Biochemist: How does a small protein grip a surface where tryptophan, methionine and proline lie among charged side chains? It has to cover the greasy groups without stranding a charge away from water. That is the problem for a 65-residue minibinder against this DUF4174 domain-containing protein from Marinomonas.

The target is: MKMLYQAILFSLLWSLSVQASGLPTLSDLSRFRWENRLVLIDNDKNHTETLTWLVQKNAEVNGRDILWFILHQDSVATNYSGKITSDFASQVRQIYRIGQSQMLLIGKDGGVKSRLDQVDLQAIFTEIDAMPMRRREMRD

The starting binder is: EPATLSDPADKRLGDRIIKQFRPKVEAAKGDKAALDAVLNELKEVFDKKGADDDIMAYVLDQLDL

Modelled complex:
């Protein structure tokens, strides 16, 4: 009986771990190199408007492999489906030195491609569409 | 239409990666799991070598990936 109970508990823990961790909890952004472009926004004053626009442009966002993160003090809004650590906003601000009301575009190579002093999402799409990897993605 | 590289140092880096990976890609041909493993190894090399968007596009085009 004891061995059967332990085997059942082990199987449950294994199954829960597999199902619960389909996406990793983020504390940094390095895992997205060559997978996603990243858009980082520190936007205390226009948060709702920016979020609404990003949701309205979801097809264009997804078509460019964009993960976006809006930092509002210690809160983060994102299209990443997994969990984010409580220190994510402070880590991102420290690593990328993002200032209030700035928007950053990070390419698939992990390089900062644009740093804007205002939120301008159409400018980010234009910048992405000029990239060689984007042009390759749009073939066929 | 294949990507091209104008910086000779970038082209030399890209050409070295292509030389390393062309036999691996050939060996993985027709085996999706093997090809996925080769792609993951290639991504690690891009990260280690600091390949930018231009170099990655060039290498992937030359390897027909």
């Amino acid at each position: 009986m004891k061995m059967l109970y332990q085997a059942i508990l082990f199987s449950l823990l294994w199954s829960l771990s597999v199902q619960a961790s389909g996406l990793p909890t983020l504390s940094d952004l390095s895992r997205f190199r060559w997978e996603n472009r990243l858009v980082l926004i520190d936007n205390d004053k226009n948060h709702t408007e920016t979020l609404t626009w990003l949701v309205q442009k979801n097809a264009e966002v997804n078509g460019r492999d964009i993960l976006w993160f809006i930092l509002h003090q210690d809160s983060v809004a994102t299209n990443y489906s997994g969990k984010i650590t409580s220190d994510f906003a402070s880590q991102v601000r420290q690593i990328y030195r993002i200032g209030q009301s700035q928007m950053l575009l990070i390419g698939k190579d992990g390089g900062v491609k644009s740093r804007l002093d205002q939120v301008d999402l159409q400018a980010i799409f234009t910048e992405i569409d000029a990239m060689p990897m984007r042009r390759r993605e749009m073939r066929d | 239409e294949p990507a091209t590289l104008s910086d000779p140092a970038d082209k030399r880096l890209g050409d070295r990666i292509i030389k390393q990976f062309r036999p691996k890609v050939e060996a993985a041909k027709g085996d999706k799991a093997a090809l996925d493993a080769v792609l993951n190894e290639l991504k690690e090399v891009f990260d280690k070598k600091g390949a930018d968007d231009d170099i990655m596009a060039y290498v992937l085009d030359q390897l027909d990936l």

Structural biologist: The structures and outcomes here are all model predictions, so experiments might show something different. Each round edits the best binder so far, the incumbent, and is compared with it.

Biochemist: We begin with D47T in the binder's helix 2. The starting design has no reliable placement on the target, so D47 has no contacts to describe. How should the variant rank?

Structural biologist: Far above the start in predicted binding, so it becomes the incumbent. T47 rests against target R33 and hydrogen-bonds to target W34. A small, neutral hydroxyl side chain is probably easier to shield from water here than a carboxylate.

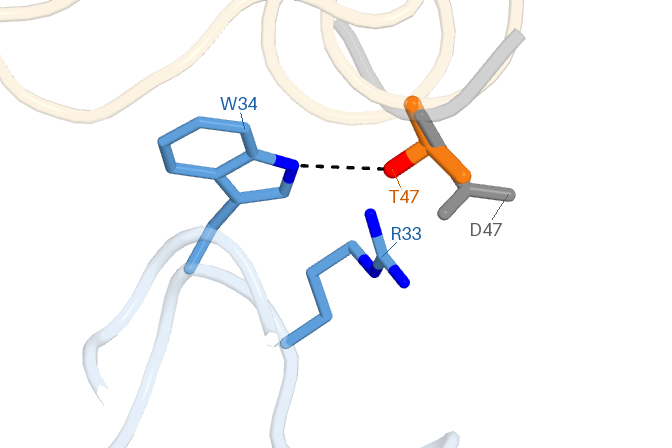
D47T beside target R33 and W34, with the old side chain gray, the new one orange and target residues blue. In every panel, a dashed line is a polar contact in that particular model; a bond that most other predictions lack is treated as absent in the text.

Biochemist: In helix 3, binder D53 lies against target M133 and hydrogen-bonds to its backbone, while its own backbone bonds to target D109. Is D53Y worse at binding?

Structural biologist: Yes, it is predicted to be far worse. The binder no longer docks convincingly, perhaps because the ring cannot fit so close to the target's backbone.

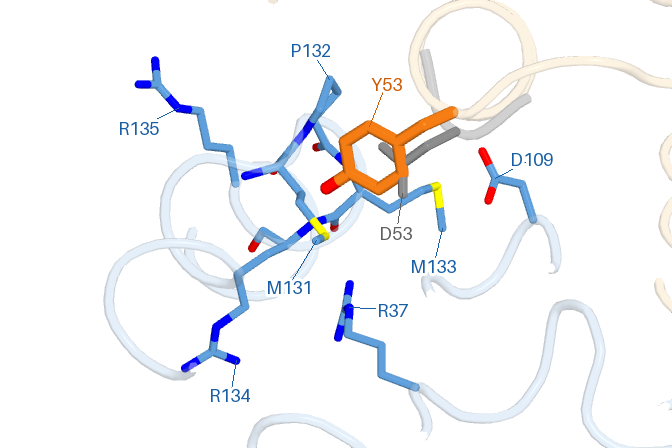
D53Y laid onto the earlier pose, near target D109, P132 and M133.

Biochemist: Binder E1, in the N-terminal loop, makes a backbone hydrogen bond to target R139. Does E1I gain affinity?

Structural biologist: No, predicted affinity falls. The backbone bond survives, but binder A57 loses its contact with target R136. An acid may be preferable near these arginines, even without a salt bridge.

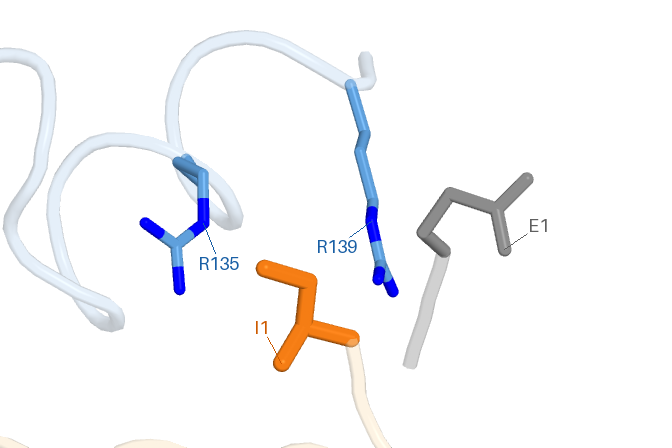
E1I with target R135 and R139, the old binder laid onto the new pose.

Biochemist: Binder M56, in helix 3, nestles against target W34 and M133. Tell me whether M56I affects binding.

Structural biologist: It seems to: modelled binding weakens greatly, and no dependable complex emerges. Hydrophobicity alone is apparently insufficient. Methionine's flexible, unbranched chain may reach where isoleucine cannot.

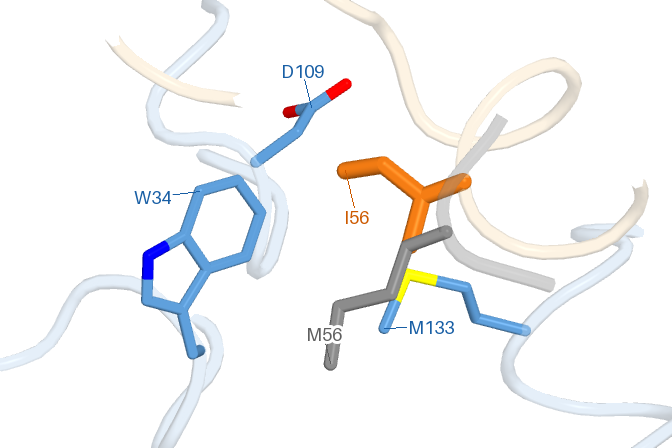
M56I with target W34, D109 and M133.

Biochemist: Back to binder E1 and its backbone bond to target R139. Where does E1D rank?

Structural biologist: About level in the predictions, so E1 stays. The bond persists, and the result fits the idea that negative charge matters more here than side-chain length.

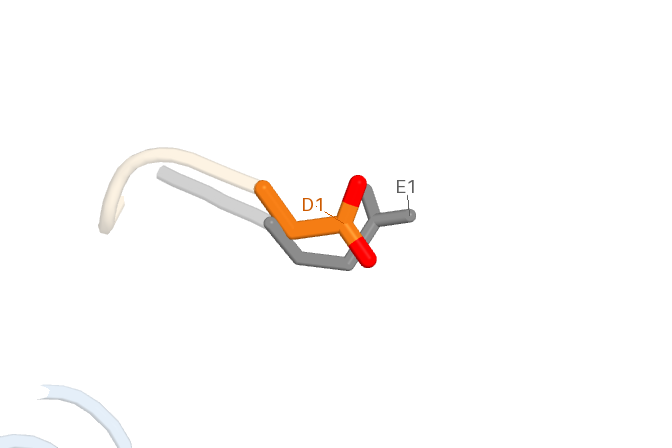
E1D, with no target residue close enough to draw.

Biochemist: Binder A57, in helix 3, touches target P132, M133 and R136. Does A57K bind less well?

Structural biologist: Yes, the computed result is far worse, with no clear binding arrangement. Lysine probably overfills a snug space while bringing positive charge toward target R136.

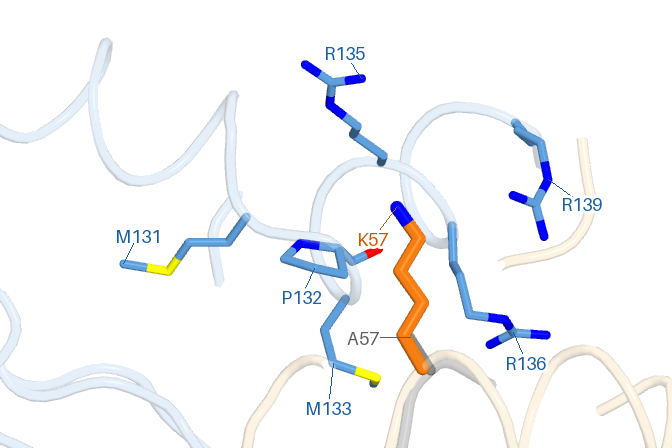
A57K overlaid on the earlier pose, with target P132, M133 and R136.

Biochemist: D53T again replaces the binder aspartate that links target D109 and M133. Does it improve affinity?

Structural biologist: No, expected affinity drops sharply, and the binder's position becomes uncertain. Threonine is small, so bulk cannot be the whole problem here. The carboxylate itself may matter.

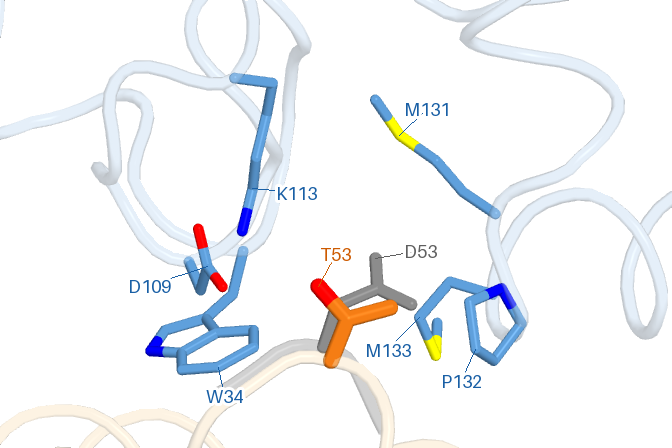
D53T on the earlier pose, with target D109, K113 and M133.

Biochemist: Binder K43, in helix 2, lies against target W34 and salt-bridges to target E35. Binder M56 contacts target W34 and M133, and the backbone of the binder's terminal L65 bonds to target R136. Does K43A+M56N+L65N affect binding?

Structural biologist: It appears to: predicted binding is much weaker, with no trustworthy placement. Removing a salt bridge and making a greasy contact polar could both hurt, but the edits' effects cannot be separated.

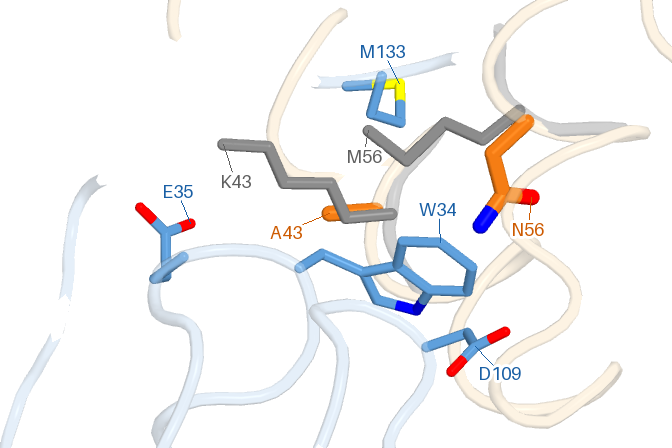
M56N and K43A on the earlier pose, with target W34, E35 and M133.

Biochemist: Now R16K+A51V+D53E. Binder R16, in helix 1, has no persistent target contact, loop residue A51 grazes target W34 and D109, and D53 bonds to target D109 and M133. How does this rank?

Structural biologist: Above the incumbent in predicted binding, and all three edits carry forward. K16 and V51 engage the target no more than their predecessors. E53 contacts target W34, D109, K113 and M133, salt-bridges to K113, hydrogen-bonds to the backbone of target K108 and keeps its backbone bond to D109.

Its extra reach plausibly outweighs the nearby like charge of D109 and the lost packing of binder D52 and A57 against target D109 and R136, respectively. Still, D53E is not isolated, so the credit belongs to the set.

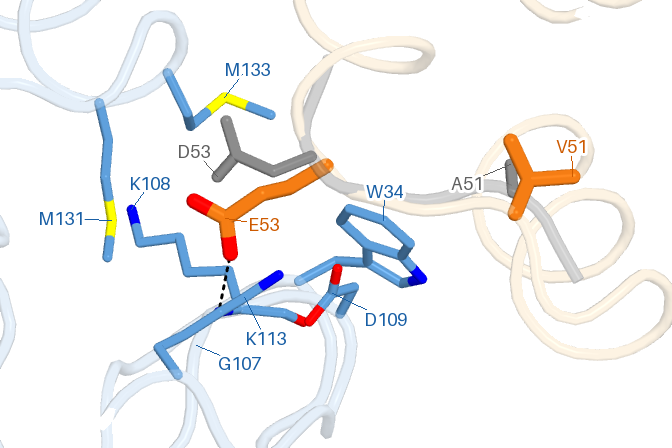
D53E and A51V with target W34, K108, D109, K113 and M133.

Biochemist: Binder E53 now holds that network, including the bridge to target K113. Is E53Y worse?

Structural biologist: Yes, far worse by prediction, with no settled docking geometry. Tyrosine fails as a replacement for either acid, suggesting a need for negative charge on a slim side chain.

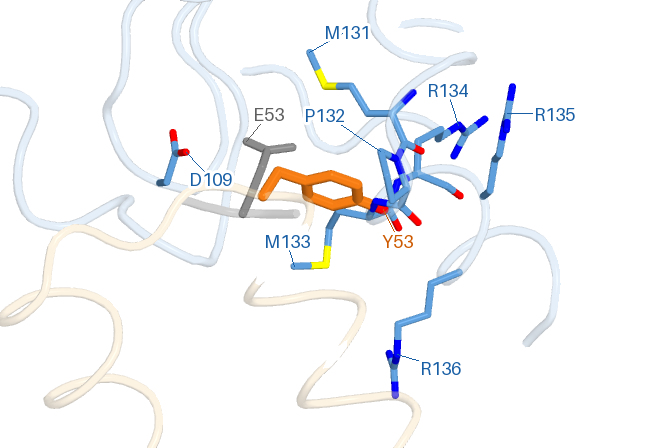
E53Y laid onto the earlier pose, near target D109, M131 and M133.

Biochemist: Binder E1 bonds through its backbone to target R139, K11 in helix 1 has no lasting target contact, and D54 in helix 3 rests on target P132. Does E1D+K11R+D54N raise affinity?

Structural biologist: No, computed affinity falls steeply. D1 only skims target R139, as N54 does P132. Binder E53 exchanges its packing with target W34 and K113 and its bond to K108 for contact with target M131 and a bond to M133's backbone, while binder V51 settles against W34. This suggests a shifted interface. E1D alone was neutral earlier, but the contacts don't identify a culprit.

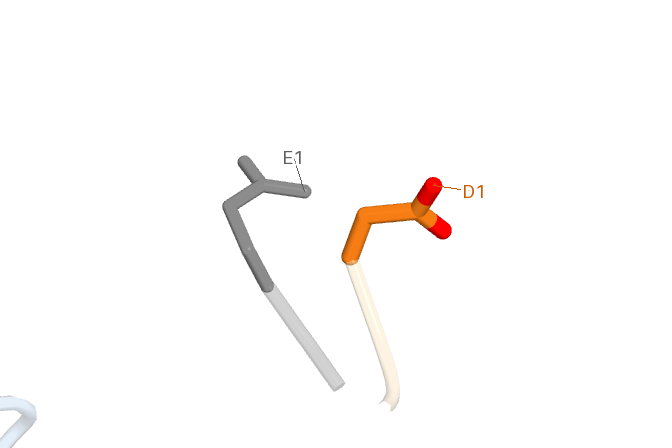
The E1D edit, with no target residue within drawing distance.

Biochemist: Binder A57 still sits against target P132 and M133. Tell me whether A57G changes binding.

Structural biologist: It seems to: predicted binding weakens greatly, and the complex is no longer well defined. Glycine removes the contacting methyl group and may loosen the helix. Together with A57K, this suggests a space sized for alanine.

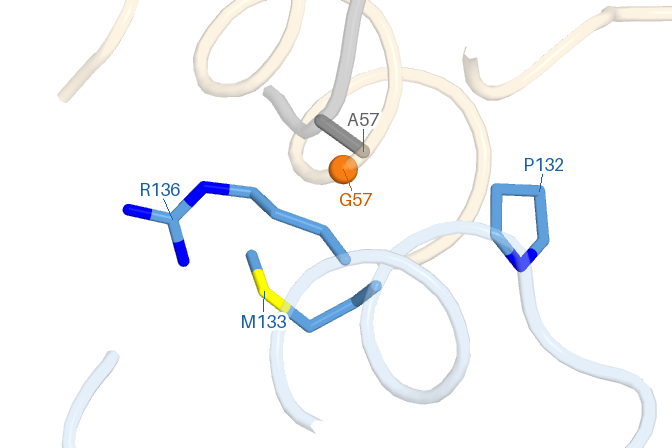
A57G with target P132, M133 and R136.

Biochemist: Binder T47 hydrogen-bonds to target W34. Where does T47Y stand against the incumbent?

Structural biologist: Far below it in modelled binding. Y47 lies against target R33 and W34 and bonds to R33's backbone, but the hydrogen bond to W34 disappears, as does binder E53's contact with that ring. The larger side chain probably disturbs a more valuable arrangement than it creates.

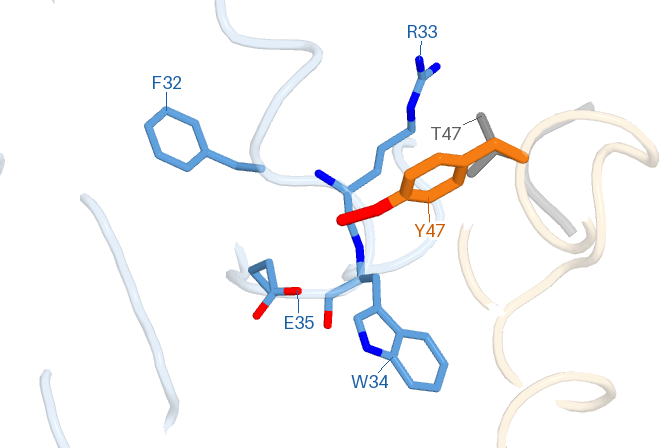
T47Y with target F32, R33, W34 and E35.

Biochemist: Binder F46, in helix 2, also presses against target W34. Is F46A a worse binder?

Structural biologist: No, it is predicted to be better, and it becomes the incumbent. A46 still touches W34, although binder D61 loses its packing against target R136. The smaller residue may let the tryptophan sit more comfortably, but the contacts alone don't explain the gain.

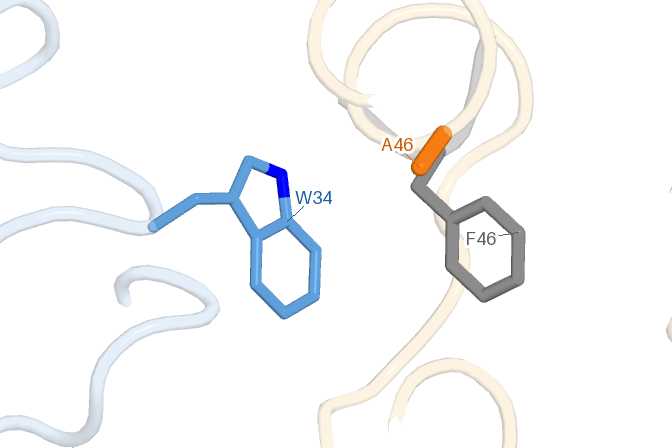
F46A beside target W34.

Biochemist: Binder D61, in helix 3, makes salt bridges with target R136 and R139. Is D61K an affinity gain?

Structural biologist: No, it reduces predicted affinity. The bridges vanish, K61 puts positive charge near target R139, and binder E1 loses its backbone bond to that arginine. Turning attraction into repulsion is the likely cause.

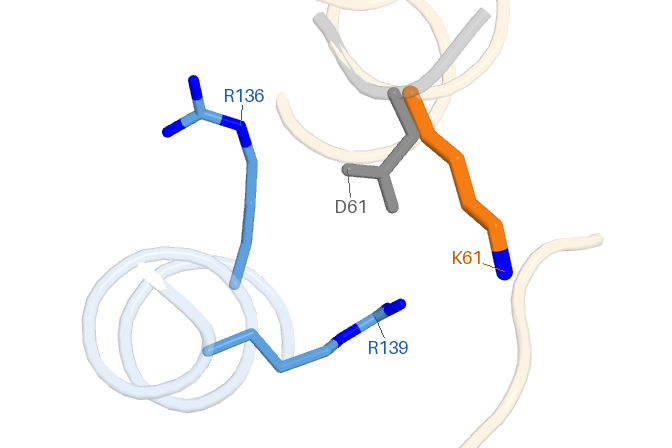
D61K with target R136 and R139.

Biochemist: Binder D54 leans on target P132. Does D54N by itself affect binding?

Structural biologist: It doesn't appear to in the predictions, so D54 stays. The similarly shaped N54 keeps the proline contact, suggesting that charge is dispensable here. The earlier loss with E1D+K11R+D54N may therefore involve K11R or the combination, though the incumbent has changed since.

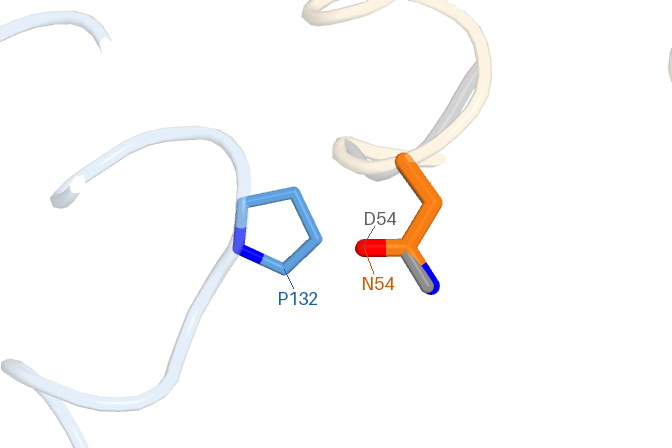
D54N beside target P132.

Biochemist: Binder E26, in helix 1, has no regular partner on the target. How should E26R rank?

Structural biologist: Roughly level in computed binding, and it isn't kept. R26 finds no steady partner either, which is probably why this charge reversal is tolerated.

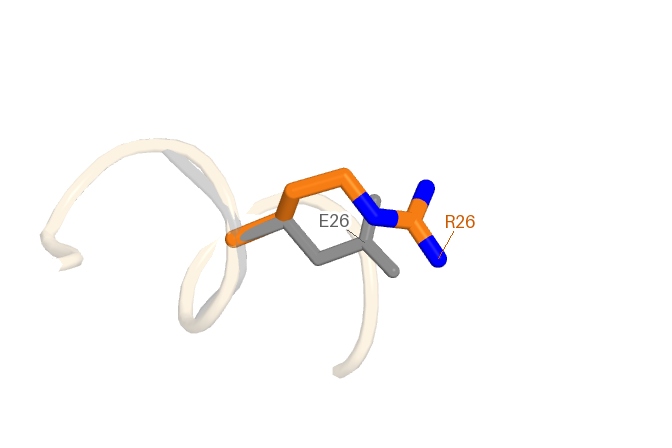
E26R, with no target residue near enough to show.

Biochemist: In the binder, loop residue P2 brushes target R139, D15 in helix 1 makes no sustained target contact, and D54 meets target P132. Is P2L+D15E+D54N worse?

Structural biologist: No, predicted binding is comparable, and the incumbent stands. L2 still only brushes R139, E15 remains unengaged and N54 keeps the proline contact, so the interface seems little disturbed.

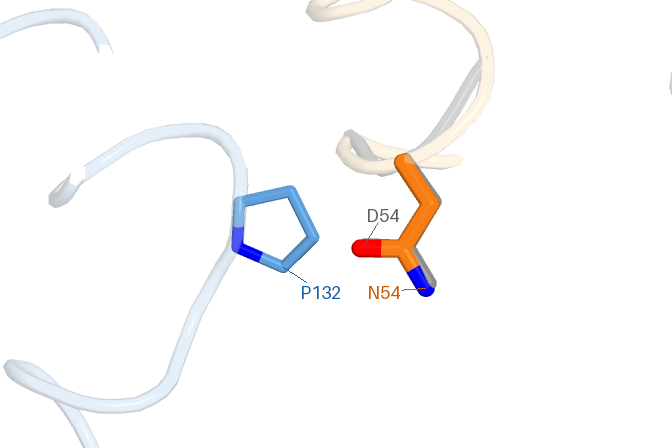
The D54N edit of this combination, with target P132.

Biochemist: Binder E53 salt-bridges to target K113 but also sits near the negative charge of target D109. Does E53R gain affinity?

Structural biologist: No, expected affinity is far lower, and no credible docking remains. Arginine could in principle pair with D109, but its greater size and repulsion from K113 probably dominate.

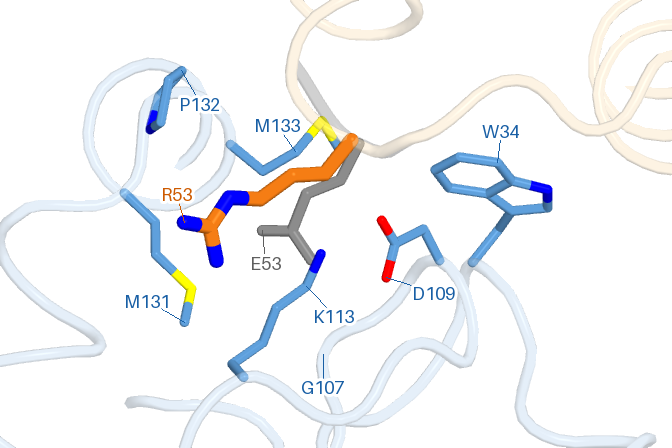
E53R with target W34, D109, K113 and M133.

Biochemist: Which design is best overall?

Structural biologist: The one carrying R16K+F46A+D47T+A51V+D53E. It is predicted to bind far better than the start, with a confidently modelled interface.

Its sequence is: EPATLSDPADKRLGDKIIKQFRPKVEAAKGDKAALDAVLNELKEVATKKGVDEDIMAYVLDQLDL

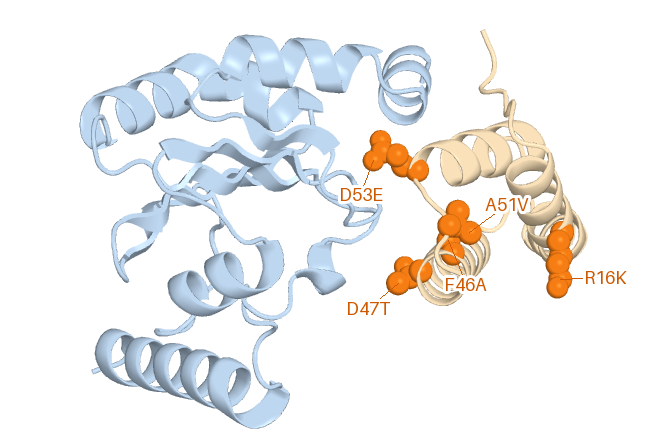
The whole final complex, with the target pale blue, the binder pale orange and side chains that differ from the start as orange spheres.

Biochemist: So what does this target want from a binder?

Structural biologist: The predictions favor an interface carried by helices 2 and 3. Around target W34, they favor a small alanine at binder position 46 and a compact, neutral hydrogen-bonding threonine at 47, with binder K43 lying against the ring and pairing with target E35. Flexible binder M56 spans target W34 and M133, binder A57 fits its methyl against target P132 and M133, and binder L60, which no round tests, contacts target M133 and R136.

Around that core, they favor acids facing the target's bases: binder E53 toward K113, binder D61 toward R136 and R139, and an acid at binder position 1. The backbones of binder E1 and L65 also bond to those arginines. Binder positions 26 and 54 tolerate the single edits tried.

They argue against tyrosine, threonine or arginine at binder position 53, aspartate or tyrosine at 47, isoleucine at 1 or 56, lysine or glycine at 57, and a positive charge at 61. Close fit and matched charge seem to count for more here than added bulk.